# A nanobody against ClpS, side chain by side chain

The starting design is a 120-residue nanobody modelled against ClpS, an adaptor of the Clp protease, from Bacteroidota.

Target sequence: MGRNVTRQNPDSHHLADCQNGEERFLILHNDNVNTFDHVIDSLIEICDHDPVQAEQCAFITHHNGKCDVRKGDLETLKPQRDALLNRGLQVTID

Starting nanobody: QLQLVESGGGLVQPGGSLRLSCEASGFAVSSSIMGWYRQAPGKQRELVAYILPLGGTGYADSVKGRFTISRDNAKNTVYLQMNSLRPEDTAIYYCAKFAISIGGRAPDYWGKGTPVTVSS

Computed backbone of the complex, before any changes:
Amino acid sequence: MGRNVTRQNPDSHHLADCQNGEERFLILHNDNVNTFDHVIDSLIEICDHDPVQAEQCAFITHHNGKCDVRKGDLETLKPQRDALLNRGLQVTID
Amino acid sequence: QLQLVESGGGLVQPGGSLRLSCEASGFAVSSSIMGWYRQAPGKQRELVAYILPLGGTGYADSVKGRFTISRDNAKNTVYLQMNSLRPEDTAIYYCAKFAISIGGRAPDYWGKGTPVTVSS
């Protein structure tokens, strides 16, 4: 079973079978401090988003409270999480 | 001062079409996140469609494929084209402008609303 780049996740447990289920998600959470423009610029610069993608993710974060902004393994996601945290954004890896 | 004026609502039979307009003043729609919300009797307002400054759009699942948001930057106006209307689309439709802050859940400004009734 090859590595799967699409995902879902949701959530129940983590995986009983230890395979290539290491795919994780970088999650941006809404906050009451940052502007849309700051969020958009950060996603472009740190998460490699197109400007259109970054706008979309920022709006989804606003409207839904959170948005997954990258998918990958922990090696890839941790530096991005730390960089976004250093910019004052609220992010987690799920 | 900011204003949003909706028009184009009315009574229409199922399967019909309407085009709503939202004329904005006091700010540029081209640089703003704009949206259409609706509120049916006894329900909370729900986001129906939005348009982003770079032209990206999104829709509620219940209207996807039937409704189209667009804008005319020269007229500073946002549109909602509503096709294949159903009785459950009956609601007051509101144009909305979002704040520059990502925080909160509600838009900054709302129009007065334009009622849409889909009934035979």
């Amino acid at each position: 079973m090859g590595r799967n780049v699409t995902r879902q996740n949701p959530d129940s447990h983590h995986l009983a079978d230890c395979q290539n289920g290491e795919e994780r998600f970088l999650i941006l959470h809404n906050d009451n401090v940052n502007t849309f423009d700051h969020v958009i610029d950060s996603l472009i610069e740190i998460c490699d988003h197109d400007p259109v993608q970054a706008e979309q993710c920022a709006f989804i974060t606003h409207h839904n409270g959170k948005c997954d902004v990258r998918k990958g393994d922990l090696e890839t996601l941790k530096p991005q999480r730390d960089a976004l945290l250093n910019r004052g954004l609220q992010v987690t890896i799920d | 001062q900011l204003q949003l004026v909706e028009s184009g609502g009315g009574l229409v039979q199922p399967g019909g079409s309407l085009r709503l307009s939202c004329e904005a003043s006091g700010f540029a729609v081209s640089s703003s996140i704009m949206g259409w919300y609706r509120q049916a009797p006894g329900k909370q307002r729900e986001l129906v469609a939005y348009i982003l400054p770079l032209g990206g759009t999104g829709y509620a699942d219940s209207v996807k494929g039937r409704f189209t948001i667009s804008r005319d930057n020269a007229k500073n106006t946002v549109y909602l084209q509503m096709n294949s209307l159903r009785p459950e689309d009956t609601a007051i439709y509101y144009c909305a402008k979002f704040a520059i802050s990502i925080g909160g859940r509600a838009p900054d400004y709302w129009g007065k609303g334009t009622p849409v009734t889909v009934s035979s």

Numbering runs sequentially along each chain and follows no antibody scheme. The nanobody's I33 (CDR1), L47 (framework), Y50 and L52 (CDR2) and F98 (CDR3) gather around F59 on a target helix. CDR2 also covers target E55 and Q56. CDR3 forms backbone hydrogen bonds with target D31, N34 and F36, and sets I102 among neighbouring helical side chains.

All structures and outcomes here are computed predictions, untested in the laboratory. Each round makes one change to the baseline, the best design so far.

## The helical face and the I102 pocket

Q: In round 1, the nanobody's L52 rests against target E55, Q56 and F59. What does L52Y do?

A: It underperforms by a wide margin in silico, and no reliable binding arrangement emerges. The tyrosine ring may be too bulky for this spot.

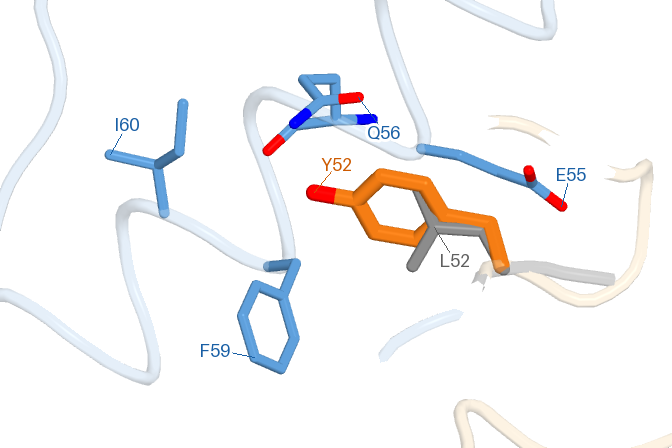
L52Y overlaid on the earlier pose near target E55, Q56 and F59, with the old side chain gray, the new one orange and target residues blue. Throughout, dashed lines are the polar contacts of just the one model drawn; a bond that most other predictions lack is treated as absent in the text.

Q: Round 2 tries F98R in CDR3, where phenylalanine lies against target F59 and H62. How does arginine fare?

A: The variant is expected to be a far weaker binder and cannot be placed with confidence. A flexible, charged side chain is probably a poor substitute for a ring among aromatic neighbours.

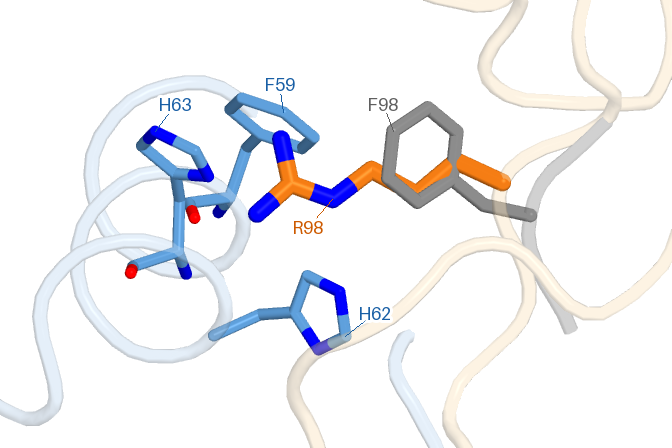
F98R overlaid on the earlier pose, with target F59, H62 and H63.

Q: The nanobody's I102 contacts target D31, N34, F36, V39, A58, T61 and H62, and its backbone hydrogen-bonds to N30, N34 and H62. What follows from I102L in round 3?

A: It underperforms in silico. Leucine meets target N30, F36, V39 and H62, but loses the other packing and the bond to N30. Isoleucine's branch, closer to the backbone, seems to fit this pocket better.

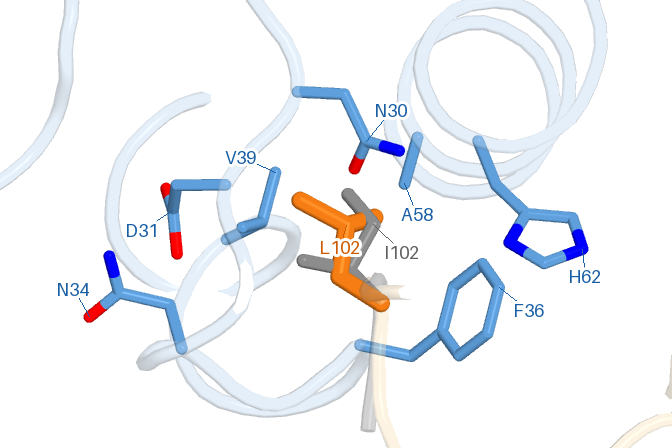
I102L among target N30, D31, N34, F36, V39, A58 and H62.

Q: In CDR2, L54 touches target P51, V52 and E55, and its backbone bonds to E55. How does L54I compare in round 4?

A: A much weaker binder is expected, with no dependable pose. Both residues are hydrophobic, so shape is the likely issue: branching beside the backbone may strain this turn.

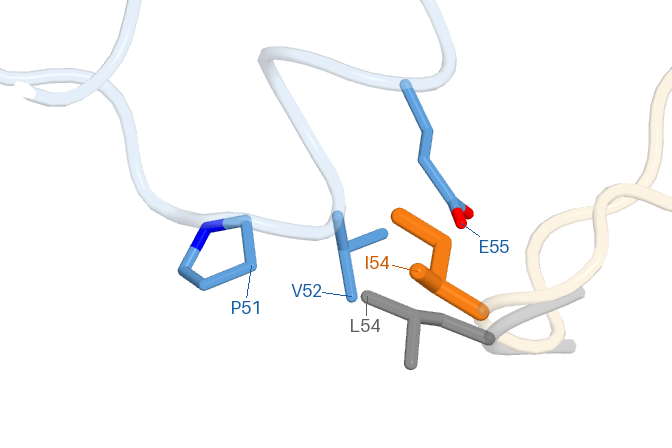
L54I overlaid on the earlier pose, with target P51, V52 and E55.

Q: The nanobody's Y50 leans on target Q56 and F59 and hydrogen-bonds to Q56. What happens when Y50F removes its hydroxyl in round 5?

A: The variant underperforms in silico. The ring keeps only target F59, although elsewhere the nanobody's T57 backbone bonds to target Q56, and its R105 to the target N64 backbone. Those gains apparently do not make up for the hydroxyl.

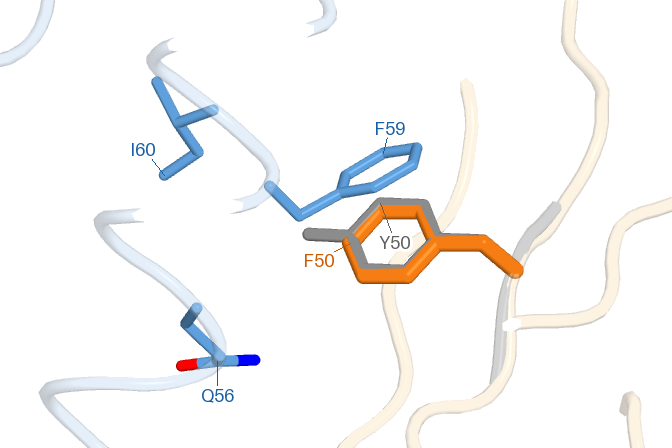
Y50F beside target Q56, F59 and I60.

## CDR3 along the target loop and H62

Q: Round 6 makes S101R, at a serine that only grazes target N32, N34, T35 and F36. What does the longer side chain do?

A: It outperforms the baseline in silico and is carried forward. Arginine hydrogen-bonds to the backbone of target V33, while the nanobody's I102 stops packing against target N34. The benefit probably comes from reaching an exposed backbone group that serine cannot.

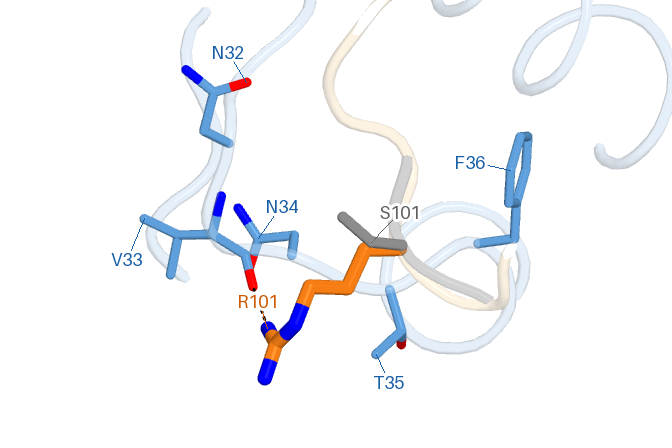
S101R beside target N32, V33, N34, T35 and F36.

Q: With R101 in place, the nanobody's I102 touches target D31, F36, V39, A58, T61 and H62. How does I102L fare in round 7?

A: It is expected to be a weaker binder. Leucine gains packing against target N30 but loses the hydrogen bond there, along with packing against D31, T61 and H62. This again suggests a mismatch in shape.

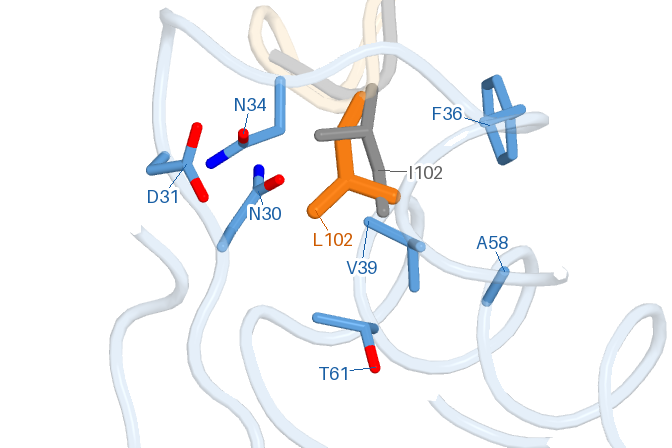
I102L among target N30, D31, N34, F36, V39, A58 and T61.

Q: The nanobody's A106 makes only glancing contact with target H62. What comes of A106G in round 8?

A: This change greatly outperforms the baseline in silico and is kept alongside S101R. The G106 backbone bonds to target H62, while the nanobody's G104 gives up its own bond to H62 and its L54 leaves target V52. Glycine may let CDR3 settle into a shape that alanine hinders.

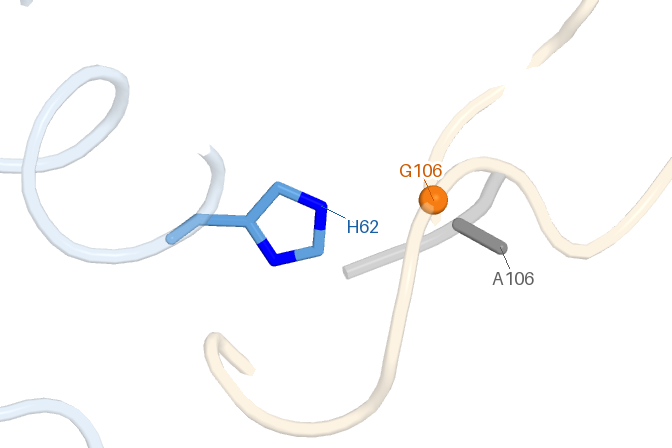
A106G next to target H62.

Q: In round 9, F98Y adds a hydroxyl to the nanobody ring that meets target F59 and H62. What is the effect?

A: The variant roughly ties with the baseline in silico and is not adopted. Tyrosine keeps the same partners, suggesting that the ring does the work and the hydroxyl is merely tolerated.

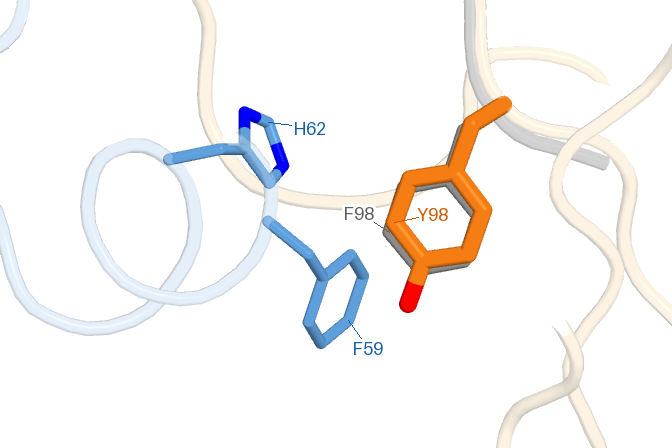
F98Y with target F59 and H62.

Q: Round 10 applies I102L to the baseline carrying R101 and G106, where isoleucine still contacts target D31, F36, V39, A58, T61 and H62. How does it compare?

A: Leucine underperforms in silico, with the same contacts as in round 7. The preference for isoleucine appears to belong to the pocket, since it survives changes elsewhere in CDR3.

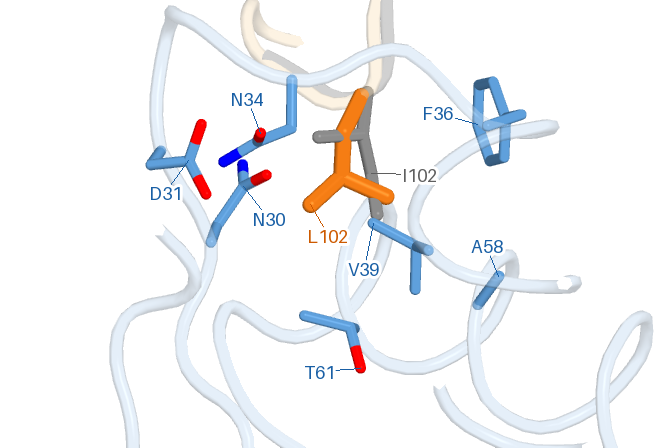
I102L with target N30, D31, N34, F36, V39, A58 and T61.

## CDR1 and CDR2 against the helices

Q: In CDR1, I33 spans target F36 and F59. What does I33T bring in round 11?

A: The result is expected to be a weaker binder. Threonine holds target F59 but loses F36, probably because it is too short and polar to bridge the rings.

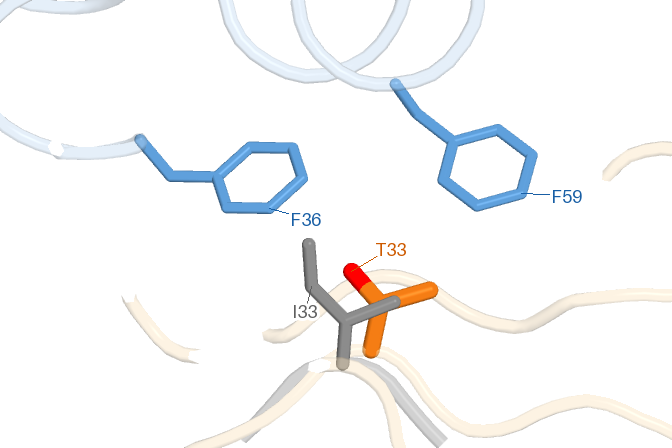
I33T with target F36 and F59.

Q: The nanobody's G56 scarcely reaches target Q56. How does G56A, adding a methyl group, fare in round 12?

A: It is expected to be a stronger binder and joins the baseline. Alanine nestles against target E55 and Q56, and the backbones of nanobody G55 and A56 now bond to E55, while nanobody L52 loses Q56. The methyl plausibly fills a gap and steadies the turn around the glutamate.

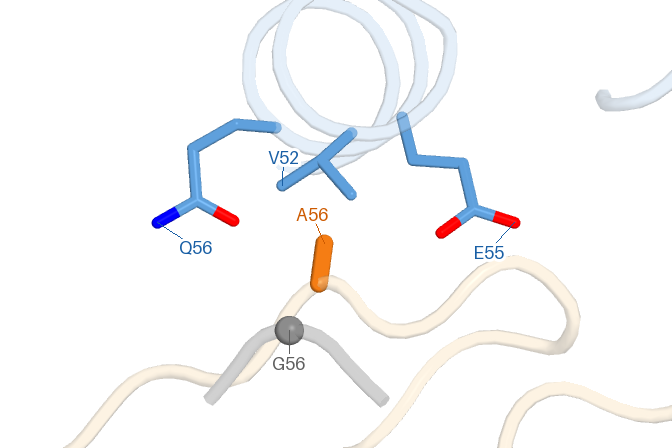
G56A near target V52, E55 and Q56.

Q: The nanobody's L52 now sits against target E55 and F59. What does round 13 show for L52N?

A: It underperforms heavily in silico and yields no trustworthy pose. Asparagine is close to leucine in size but polar. Together with L52Y, this suggests the site needs both moderate size and hydrophobic character.

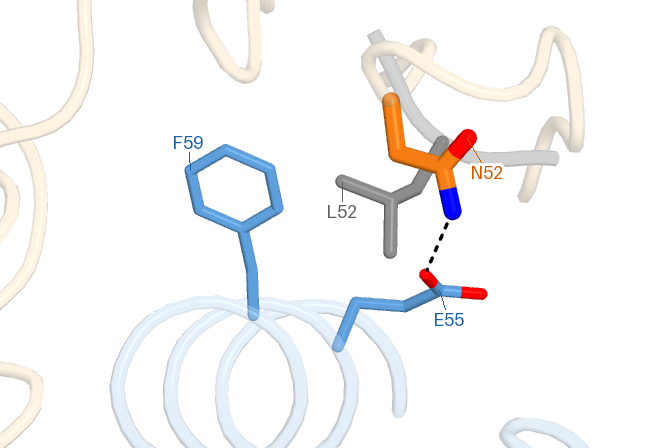
L52N with target E55 and F59.

## The CDR3 tip

Q: Round 14 makes G104R, at a glycine that lightly brushes target N32 and H62. How does the design respond?

A: A far weaker binder is expected. The R104 backbone bonds to target H62, and nanobody L52, P53 and L54 gain packing, but G55 and A56 lose their hold on target E55. The tip may need glycine's flexibility, though the local contacts do not explain the shift in CDR2.

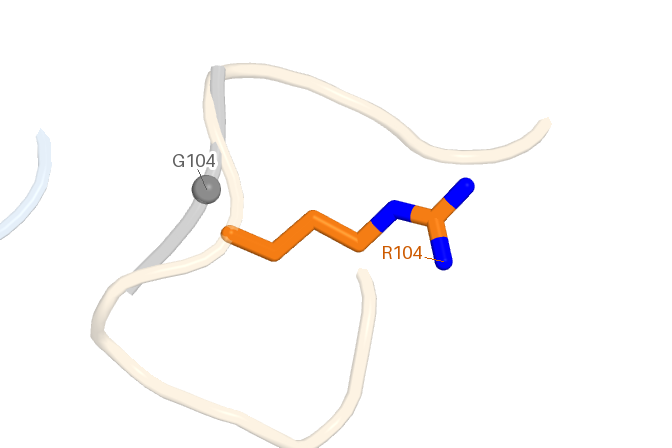
G104R, with no target residue near enough to be drawn.

Q: The nanobody's R101 hydrogen-bonds to the backbone of target V33. What happens with R101I in round 15?

A: The variant underperforms sharply in silico. Isoleucine lies against target N32 and T35 but cannot make that bond. A branched hydrophobic group probably suits this polar loop poorly.

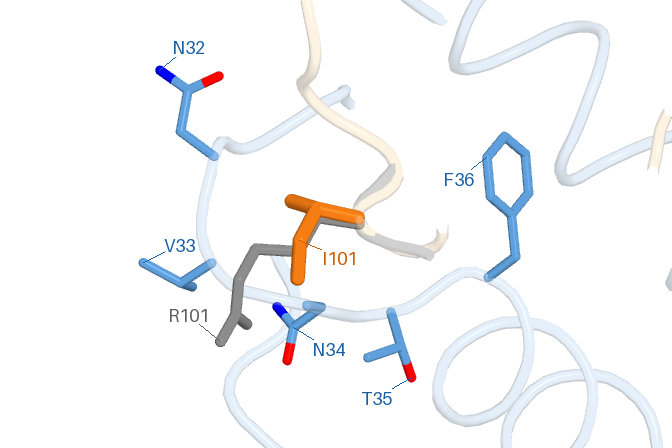
R101I beside target N32, V33, N34, T35 and F36.

## CDR2 around target E55 and F59

Q: In the current baseline, the nanobody's Y50 contacts only target F59. How does Y50K do in round 16?

A: It is expected to be a much weaker binder, and no convincing pose is found. Lysine likely cannot replace ring packing against F59, which would fit the milder penalty for Y50F.

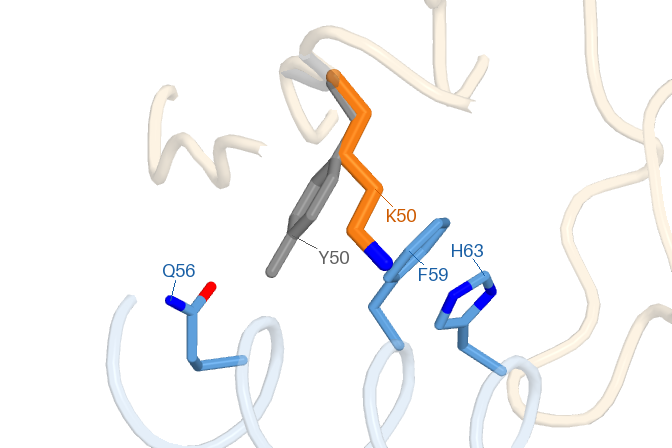
Y50K overlaid on the earlier pose, with target Q56, F59 and H63.

Q: The nanobody's L54 touches target P51 and E55, with a backbone bond to E55. What does L54V do in round 17?

A: It underperforms by a large margin in silico. Valine keeps target E55 but trades P51 for V52. Nanobody G55 and A56 let go of E55, although G106 regains a backbone bond to target H62. As with L54I, branching beside the backbone may distort the turn.

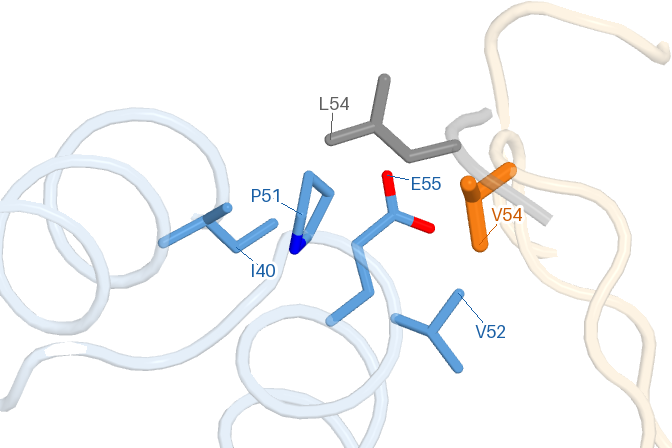
L54V near target I40, P51, V52 and E55.

## The flanks of CDR3

Q: The baseline's G106 now only skims target H62. What is the result of G106Y in round 18?

A: A weaker binder is expected. Tyrosine hardly engages H62 either. The nanobody's G104 gains backbone bonds to target N30 and H62, while its A56 loses packing against target E55. Since alanine also trails glycine here, backbone freedom seems a likelier explanation than direct contact.

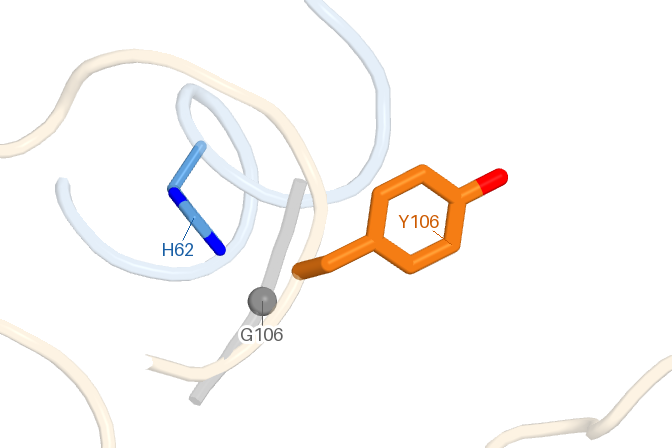
G106Y next to target H62.

Q: In round 19, R101S returns serine to the position where arginine bonds to the target V33 backbone. How does the reversal fare?

A: It underperforms in silico. Serine makes only faint contact with the target loop, and nanobody G55 and A56 lose their grip on target E55. Arginine's reach appears to remain useful after the other changes.

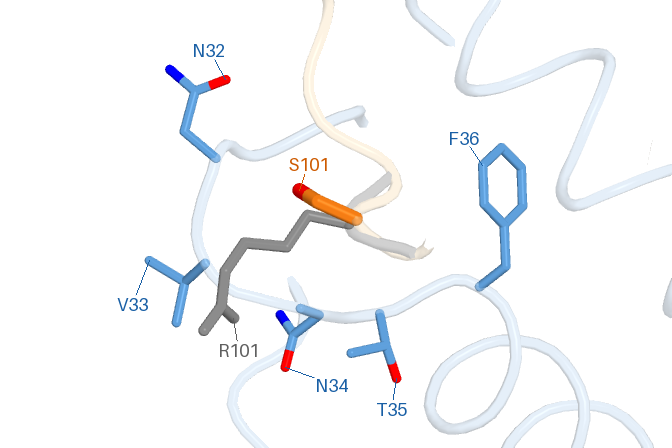
R101S beside target N32, V33, N34, T35 and F36.

## The whole interface

The best design is S101R+A106G+G56A. It far outperforms the start in silico, and its interface is predicted with confidence.

Final nanobody: QLQLVESGGGLVQPGGSLRLSCEASGFAVSSSIMGWYRQAPGKQRELVAYILPLGATGYADSVKGRFTISRDNAKNTVYLQMNSLRPEDTAIYYCAKFAIRIGGRGPDYWGKGTPVTVSS

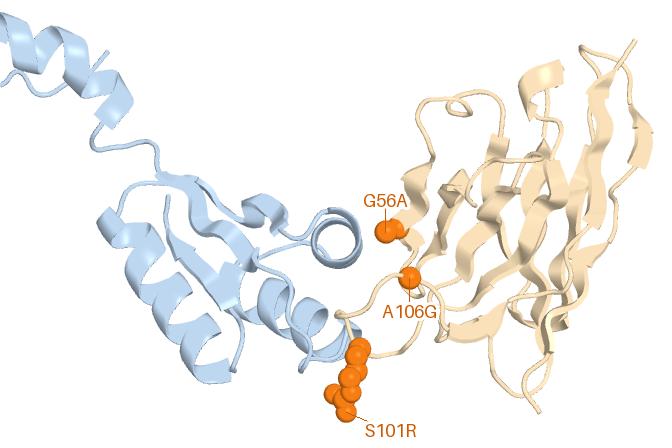
The whole final complex, with ClpS pale blue, the nanobody pale orange and the side chains changed by S101R+A106G+G56A as orange spheres.

The predictions favor a hydrophobic collar around target F59: nanobody I33, L52, Y50 and an aromatic ring at 98, either phenylalanine or tyrosine. L47 also sits there but is untested. Around target E55, they favor a CDR2 turn that offers backbone hydrogen bonds, with leucine at 54 and alanine at 56.

In CDR3, they favor backbone pairing with the target loop, isoleucine at 102 for the pocket, a long hydrogen-bond donor such as arginine at 101, and glycines at 104 and 106. They disfavor positive charge at nanobody positions 50 and 98, small polar residues at 33 and 52, a bulky ring at 52, branching beside the backbone at 54 and 101, and even the closely related leucine at 102.